Scientist: The target is a stress-response A/B barrel domain-containing protein from Gammaproteobacteria, and the binder is a nanobody.

Target sequence: MLGKNNLIAHQVFFTFKDGINWDSEKAILAEKVTLNHINEISEIKGWFCGRSTVDRKQSVDFSLIGYFESYEDLNIYINHADHVKGAVLWKEISTWTVSDIIIDKNKLINFAQLIGK

Starting nanobody: QVQLQESGGGLVQPGGSLRLSCAASGYTSGDYLTNWVRQAPGEGREWVSGINRSDGTTYYADSVKGRFTIARDNVKNTLYLLMDSLKSDDTAVYYCARGTSVDDWSGFRLYWGQGTQVTVSS

Modelled complex:
Amino acid sequence: MLGKNNLIAHQVFFTFKDGINWDSEKAILAEKVTLNHINEISEIKGWFCGRSTVDRKQSVDFSLIGYFESYEDLNIYINHADHVKGAVLWKEISTWTVSDIIIDKNKLINFAQLIGK
Amino acid sequence: QVQLQESGGGLVQPGGSLRLSCAASGYTSGDYLTNWVRQAPGEGREWVSGINRSDGTTYYADSVKGRFTIARDNVKNTLYLLMDSLKSDDTAVYYCARGTSVDDWSGFRLYWGQGTQVTVSS
């Protein structure tokens, strides 16, 4: 049971398969569909995604962070048709890893101060 | 281990109809059989249709809108794809896709079965 002051930060890190890059039409489409999930999936309470700005052996090509109020809501998102549409695109062009963490809403005060200034 | 079984494919003439079925076996608490995906020869997989478990809302790729209908039988835990007005471009192996079960809290997995061949030829 998730505590009332906690969120799940769902984090996904995508690495392109050989021959795929940001000139690839499928990569651009996967990015577009993924950016749009916030507009289609009401269980997403926060959404950040973007292309990696670093090019190192250990770096990834694209990443996202989604915020959810419960594991039930995360499960609804994962099985949502709009999410599956994006996941099918990513599976053709990439591999990925996942890290879900529990965060305390009270720790978000520093982030709010940053964006409010 | 969850196993998905697609069935109902076959050879059909253009304009014809088919009904595809998908069932899951094994332990699948929280399992959602909610999506169809297809793969044409020499192509990557293409999402075709989905149904949201929470409210029953259906979604379709533009290429199949008005011709395909997704449905789910909650008693049998079976997912269907009713395909009408089939075209040669619909020739593909069709897979049902399920998302995460309650036992997989990583939350970003897709599972699909062996697929069922649909061939539309004149």
């Amino acid at each position: 049971m998730l505590g009332k002051n906690n969120l799940i930060a769902h984090q996904v890190f995508f690495t392109f398969k050989d021959g795929i890059n940001w000139d690839s039409e499928k990569a651009i489409l996967a990015e577009k569909v993924t950016l749009n999930h916030i507009n289609e999936i009401s269980e997403i309470k926060g959404w950040f995604c973007g292309r990696s700005t670093v090019d190192r052996k250990q770096s990834v090509d694209f990443s996202l962070i989604g915020y959810f109020e419960s594991y039930e809501d995360l499960n609804i998102y994962i099985n949502h048709a709009d999410h599956v549409k994006g996941a099918v695109l990513w599976k053709e062009i990439s591999t990925w890893t996942v890290s879900d963490i529990i965060i305390d809403k009270n720790k978000l005060i520093n982030f709010a101060q940053l964006i409010g200034k | 281990q969850v196993q998905l079984q697609e069935s109902g494919g076959g050879l059909v003439q253009p304009g014809g109809s088919l009904r595809l079925s998908c069932a899951a076996s094994g332990y699948t608490s929280g399992d959602y059989l909610t999506n169809w995906v297809r793969q044409a020869p020499g192509e990557g997989r293409e999402w075709v249709s989905g149904i949201n478990r929470s409210d029953g809302t259906t979604y379709y790729a533009d290429s199949v809108k008005g011709r395909f209908t997704i449905a789910r039988d909650n008693v049998k835990n079976t997912l269907y794809l009713l395909m009408d007005s089939l075209k040669s471009d619909d020739t593909a192996v069709y897979y049902c896709a399920r998302g995460t079960s309650v036992d997989d809290w990583s939350g970003f997995r897709l599972y699909w079965g062996q697929g069922t061949q649909v061939t539309v030829s004149s």

Where do they meet?

Colleague: On a mostly helical surface, chiefly target residues 71 to 92, alongside strand residues such as W96. Numbering is sequential along each chain, not an antibody scheme. All structures and binding effects here are computed, not measured.

Scientist: Let's compare each nanobody mutant with the best so far, called the parent sequence. What does Y32T/W105I do?

Colleague: Predicted binding is essentially unchanged, so the parent sequence stays. In CDR1, T32 still touches target N79 but loses tyrosine's hydrogen bond to N75. In CDR3, I105 loses tryptophan's contact with target Y71. A new hydrogen bond from binder T34 to the target's N79 backbone may compensate.

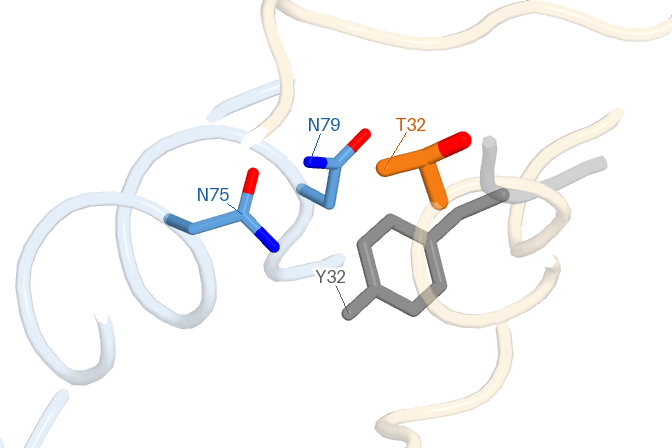
Y32T near target N75 and N79, with the old side chain gray, the new one orange and target residues blue. These views use one predicted model apiece and draw its polar contacts as dashes; the text follows the consensus of the predictions, so the two can differ.

Scientist: And G99L/W105Y, both in CDR3?

Colleague: It outperforms in silico and becomes the parent sequence. Glycine's backbone hydrogen bond to target N79 gives way to leucine packing against I78 and V84, while Y105 preserves contact with target Y71. Filling hydrophobic space plausibly helps, though neither mutation is tested alone.

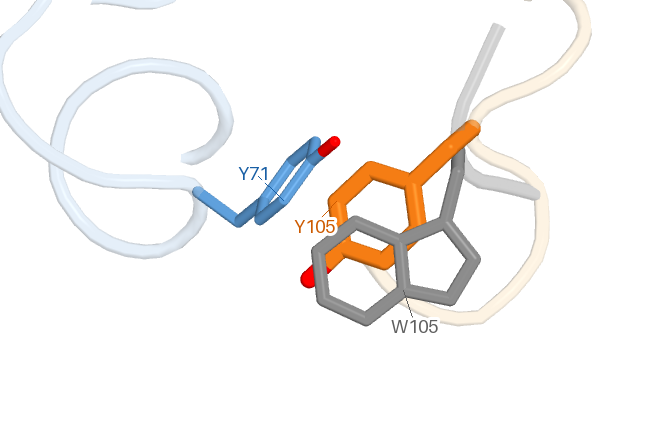
W105Y beside target Y71.

Scientist: What about Y59R/R109D?

Colleague: Predicted binding is stronger, and both mutations carry forward. In CDR2, Y59 lies against target H80 and A81; arginine keeps A81 and forms salt bridges with E40 and D82. In CDR3, R109 has no steady partner, whereas aspartate pairs with target K91. Both appear to complement the local charge. Binder T34, N35 and L99 also gain hydrogen bonds to target N79.

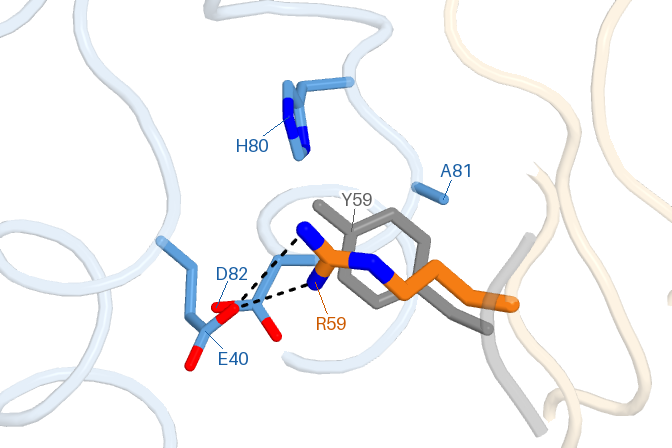
Y59R with target E40, H80, A81 and D82.

Scientist: How does S101T/D109T fare?

Colleague: It underperforms in silico. CDR3 position 101 only grazes the target either way, but neutral T109 gives up the salt bridge to target K91, a likely cost. Binder T34 and N35 also lose their hydrogen bonds to target N79.

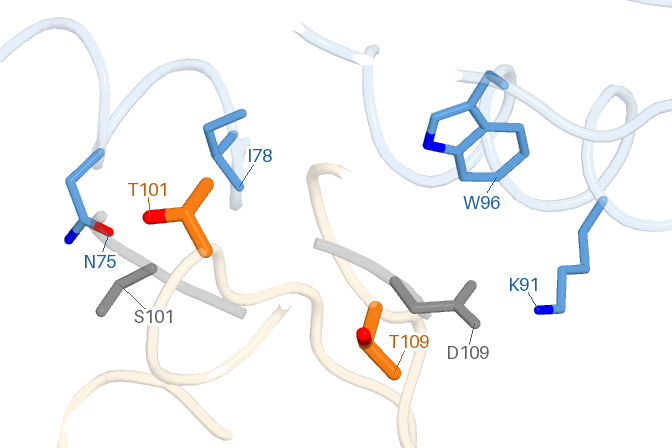
S101T/D109T with target N75, I78, K91 and W96.

Scientist: And T34L/F108L?

Colleague: The predicted effect is negative. In CDR1, L34 lacks the hydroxyl that bonds to the target's N79 backbone. In CDR3, the smaller L108 still reaches target I78 and V98 but no longer H10. Either loss could matter.

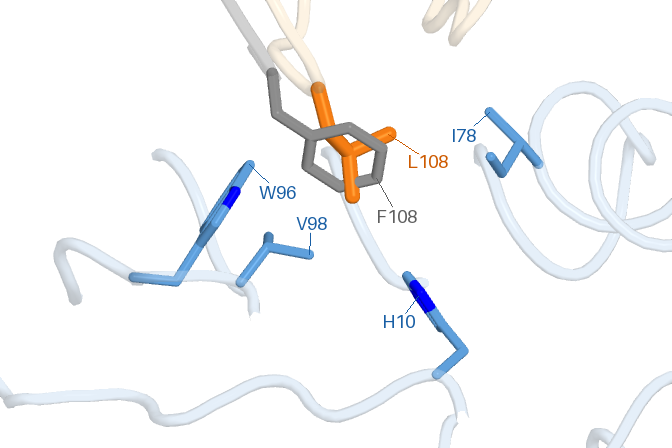
F108L among target H10, I78, W96 and V98.

Scientist: What happens with S54G/D103S?

Colleague: It is expected to be a weaker binder. S54 in CDR2 only brushes target E43 and I76, as D103 in CDR3 does target N75. These touches dwindle and binder R59 loses its bridge to target D82, but the contacts offer no clear explanation.

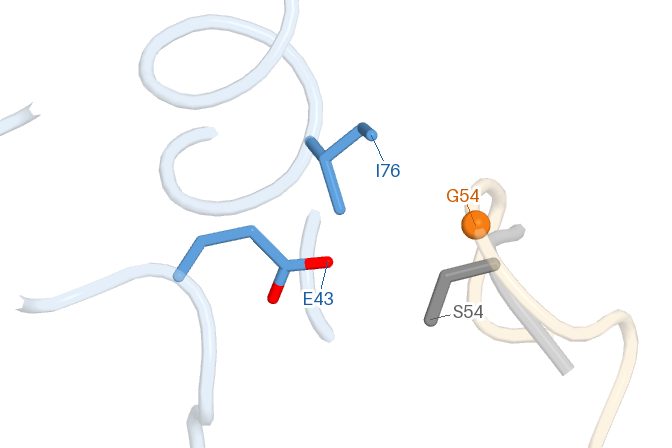
S54G near target E43 and I76.

Scientist: And N52I/D109N?

Colleague: Predicted binding is much weaker. N52 in CDR2 hydrogen-bonds to target H80 and the A81 backbone, whereas isoleucine can only rest against H80. Uncharged N109 loses the bridge to target K91. Removing polar anchors from two loops may explain the large drop.

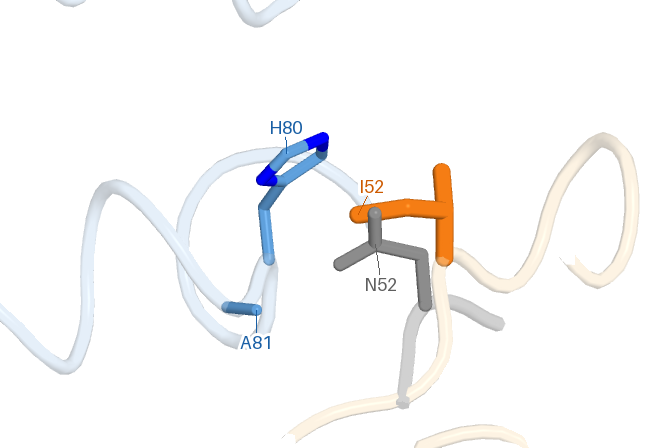
N52I beside target H80 and A81.

Scientist: What about N52E/R59Y?

Colleague: This mutant underperforms in silico. Glutamate touches target H80 without asparagine's hydrogen bonds, presumably because it lacks the amide donor. Tyrosine returns to target H80 and A81, forfeiting the salt bridges to E40 and D82.

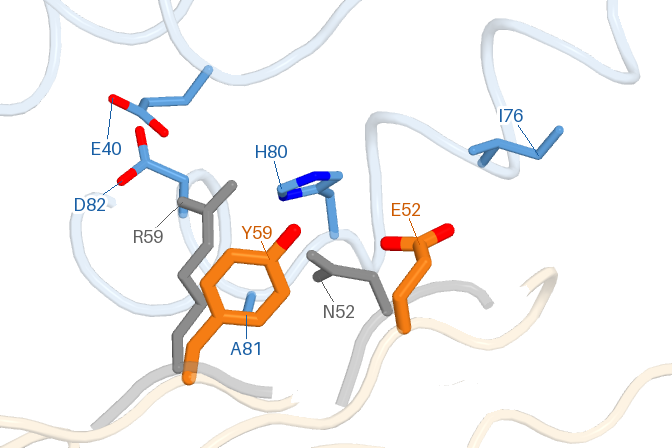
N52E/R59Y with target E40, I76, H80, A81 and D82.

Scientist: And D31G/S54I?

Colleague: The predicted effect is strongly negative, and the nanobody cannot be placed reliably. In the parent sequence, D31 in CDR1 has no stable partner and S54 merely skims target E43 and I76. Crowding or altered loop flexibility is possible, but the contacts don't settle it.

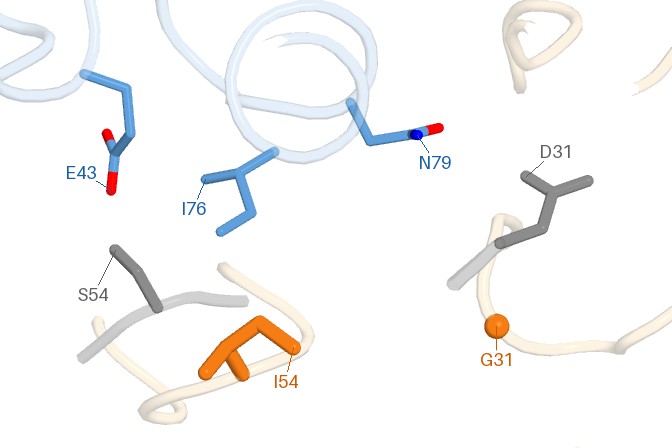
D31G/S54I with target E43, I76 and N79.

Scientist: How about N52L/R59N?

Colleague: It is expected to be a much weaker binder. Leucine loses the hydrogen bonds to target H80 and A81 and just grazes N79. The short, neutral N59 retains target A81 but no salt bridges. CDR2 seems to need its polar interactions.

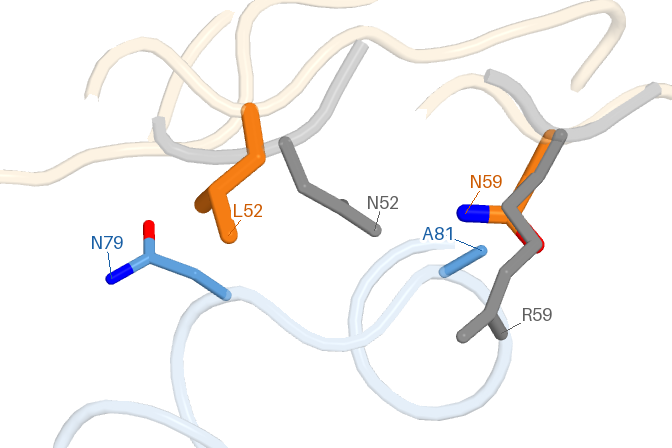
N52L/R59N near target N79 and A81, with the old binder overlaid on the new pose.

Scientist: And T34M/R59Y?

Colleague: Predicted binding is weaker. M34 loses threonine's hydrogen bond to target N79, and Y59 loses the bridges to target E40 and D82. The nanobody shifts, pulling its N52 off target H80. New contacts from binder L33 and V37 apparently fail to compensate.

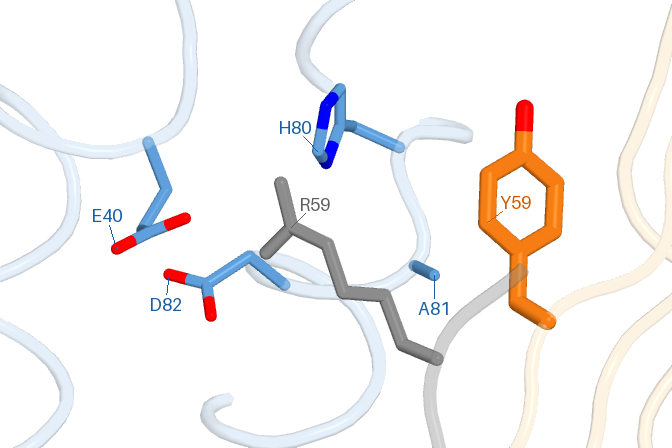
R59Y with target E40, H80, A81 and D82.

Scientist: What does F108N/D109Q do?

Colleague: It underperforms by a wide margin in silico. F108 nestles against target H10, I78 and V98, with a backbone hydrogen bond to W96; the small, polar asparagine only brushes K91. Q109 loses the salt bridge to target K91, so CDR3 probably sheds both a hydrophobic and a charged anchor.

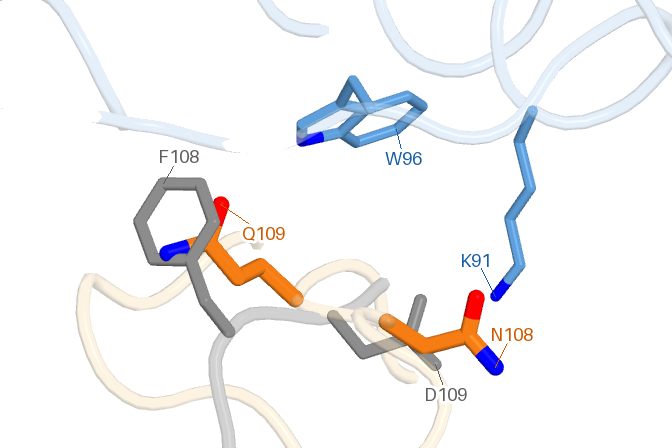
F108N/D109Q near target K91 and W96, with the old binder overlaid on the new pose.

Scientist: And F108W/D109Y?

Colleague: Predicted binding is far weaker, with no dependable pose to inspect. Tryptophan may be too bulky for phenylalanine's niche, and tyrosine has no negative charge to offer target K91.

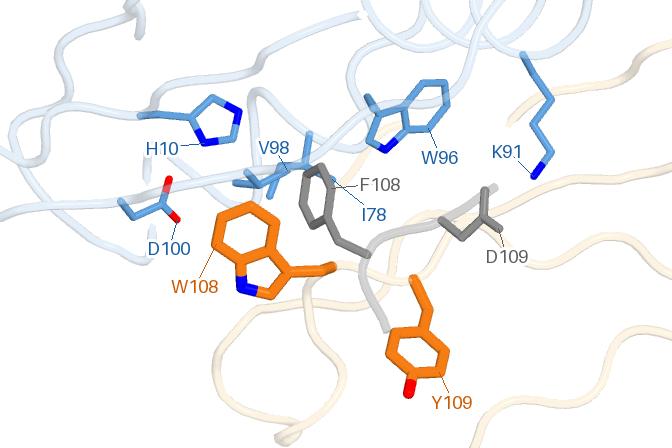
F108W/D109Y superimposed on the parent sequence's pose, with target H10, I78, K91, W96, V98 and D100.

Scientist: What about G50M/I51Y in CDR2?

Colleague: The predicted effect is sharply negative. Both original residues lightly touch target A81, and the mutant's placement is uncertain. Larger side chains might crowd that helix or distort the binder's loop.

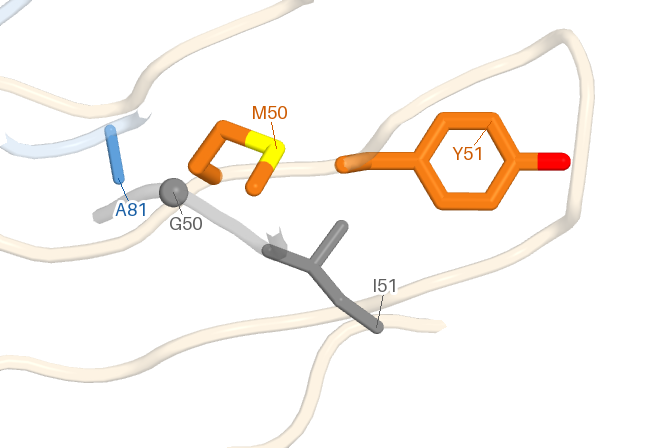
G50M/I51Y beside target A81.

Scientist: And N35F/S101N?

Colleague: It underperforms heavily in silico, without a trustworthy pose. N35 in CDR1 bonds to the target's N79 backbone and lies against V84, while S101 just skims target N75. A bulky ring at position 35 is the likelier problem, though it isn't isolated.

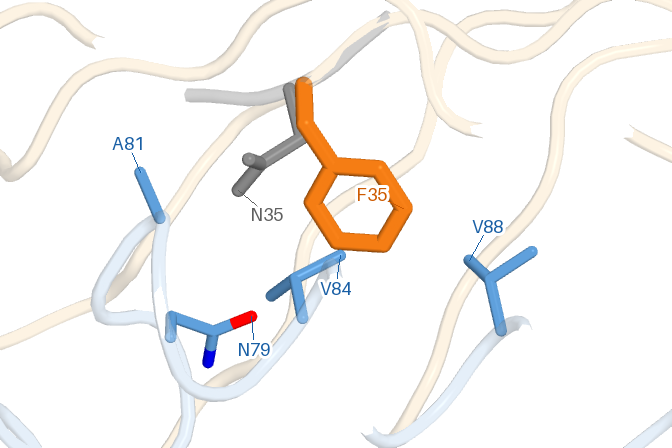
N35F superimposed on the parent sequence's pose, with target N79, A81, V84 and V88.

Scientist: How does N35I/L99V fare?

Colleague: It is expected to be a far weaker binder, and no convincing arrangement emerges. Isoleucine cannot make N35's side-chain hydrogen bond to target N79, and valine may be too short to reach target I78 as leucine does.

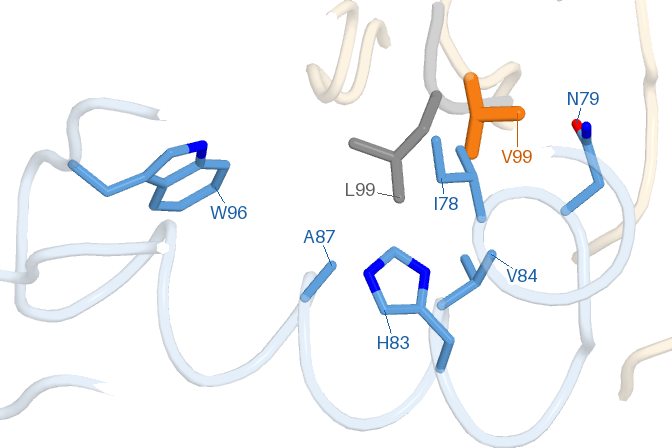
L99V among target I78, N79, H83, V84, A87 and W96.

Scientist: And L99F/Y105W?

Colleague: Predicted binding is stronger, making this the parent sequence. F99 keeps leucine's contact with target I78 and backbone bond to N79, and also reaches H83, A87 and W96, although binder N35 loses its hydrogen bond. Position 105 has no steady contact either way, so the ring filling a hydrophobic pocket is the likelier cause.

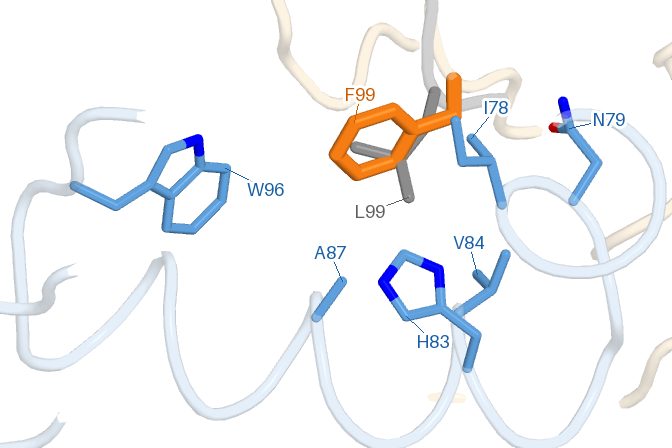
L99F among target I78, N79, H83, V84, A87 and W96.

Scientist: Which design is best overall?

Colleague: That one, which carries Y59R/G99F/R109D relative to the start, with W105 restored. It far outperforms the start in silico, and its predicted interface is moderately confident.

Final sequence: QVQLQESGGGLVQPGGSLRLSCAASGYTSGDYLTNWVRQAPGEGREWVSGINRSDGTTRYADSVKGRFTIARDNVKNTLYLLMDSLKSDDTAVYYCARFTSVDDWSGFDLYWGQGTQVTVSS

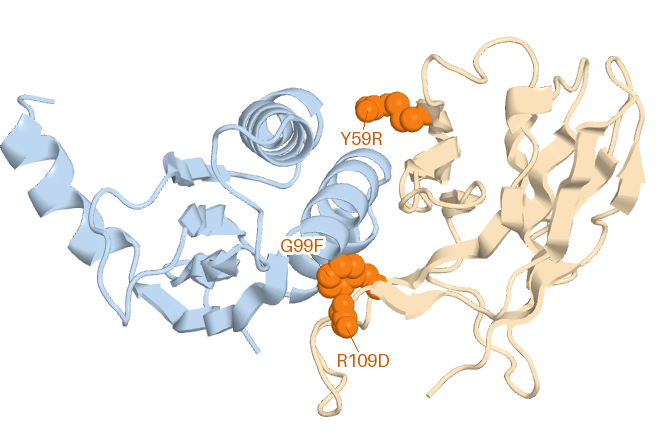
The final complex, with the target pale blue, the binder pale orange and side chains that differ from the start as orange spheres.

Scientist: So what does this target want from a binder?

Colleague: Mutations come in pairs, so individual roles are inferred. The predictions favor phenylalanines at binder positions 99 and 108, filling the hydrophobic surface around target I78 and W96. They favor complementary charges on either side, with binder R59 facing target E40 and binder D109 facing target K91. Compact polar side chains, binder T34, N35 and N52, suit target N79 to A81, while the nanobody's framework W47 covers target V84, K85 and V88.

They disfavor neutralizing those charges, removing those hydrogen-bonding groups, replacing binder F108 with something smaller or larger, and adding bulk at binder positions 35, 50, 51 or 54.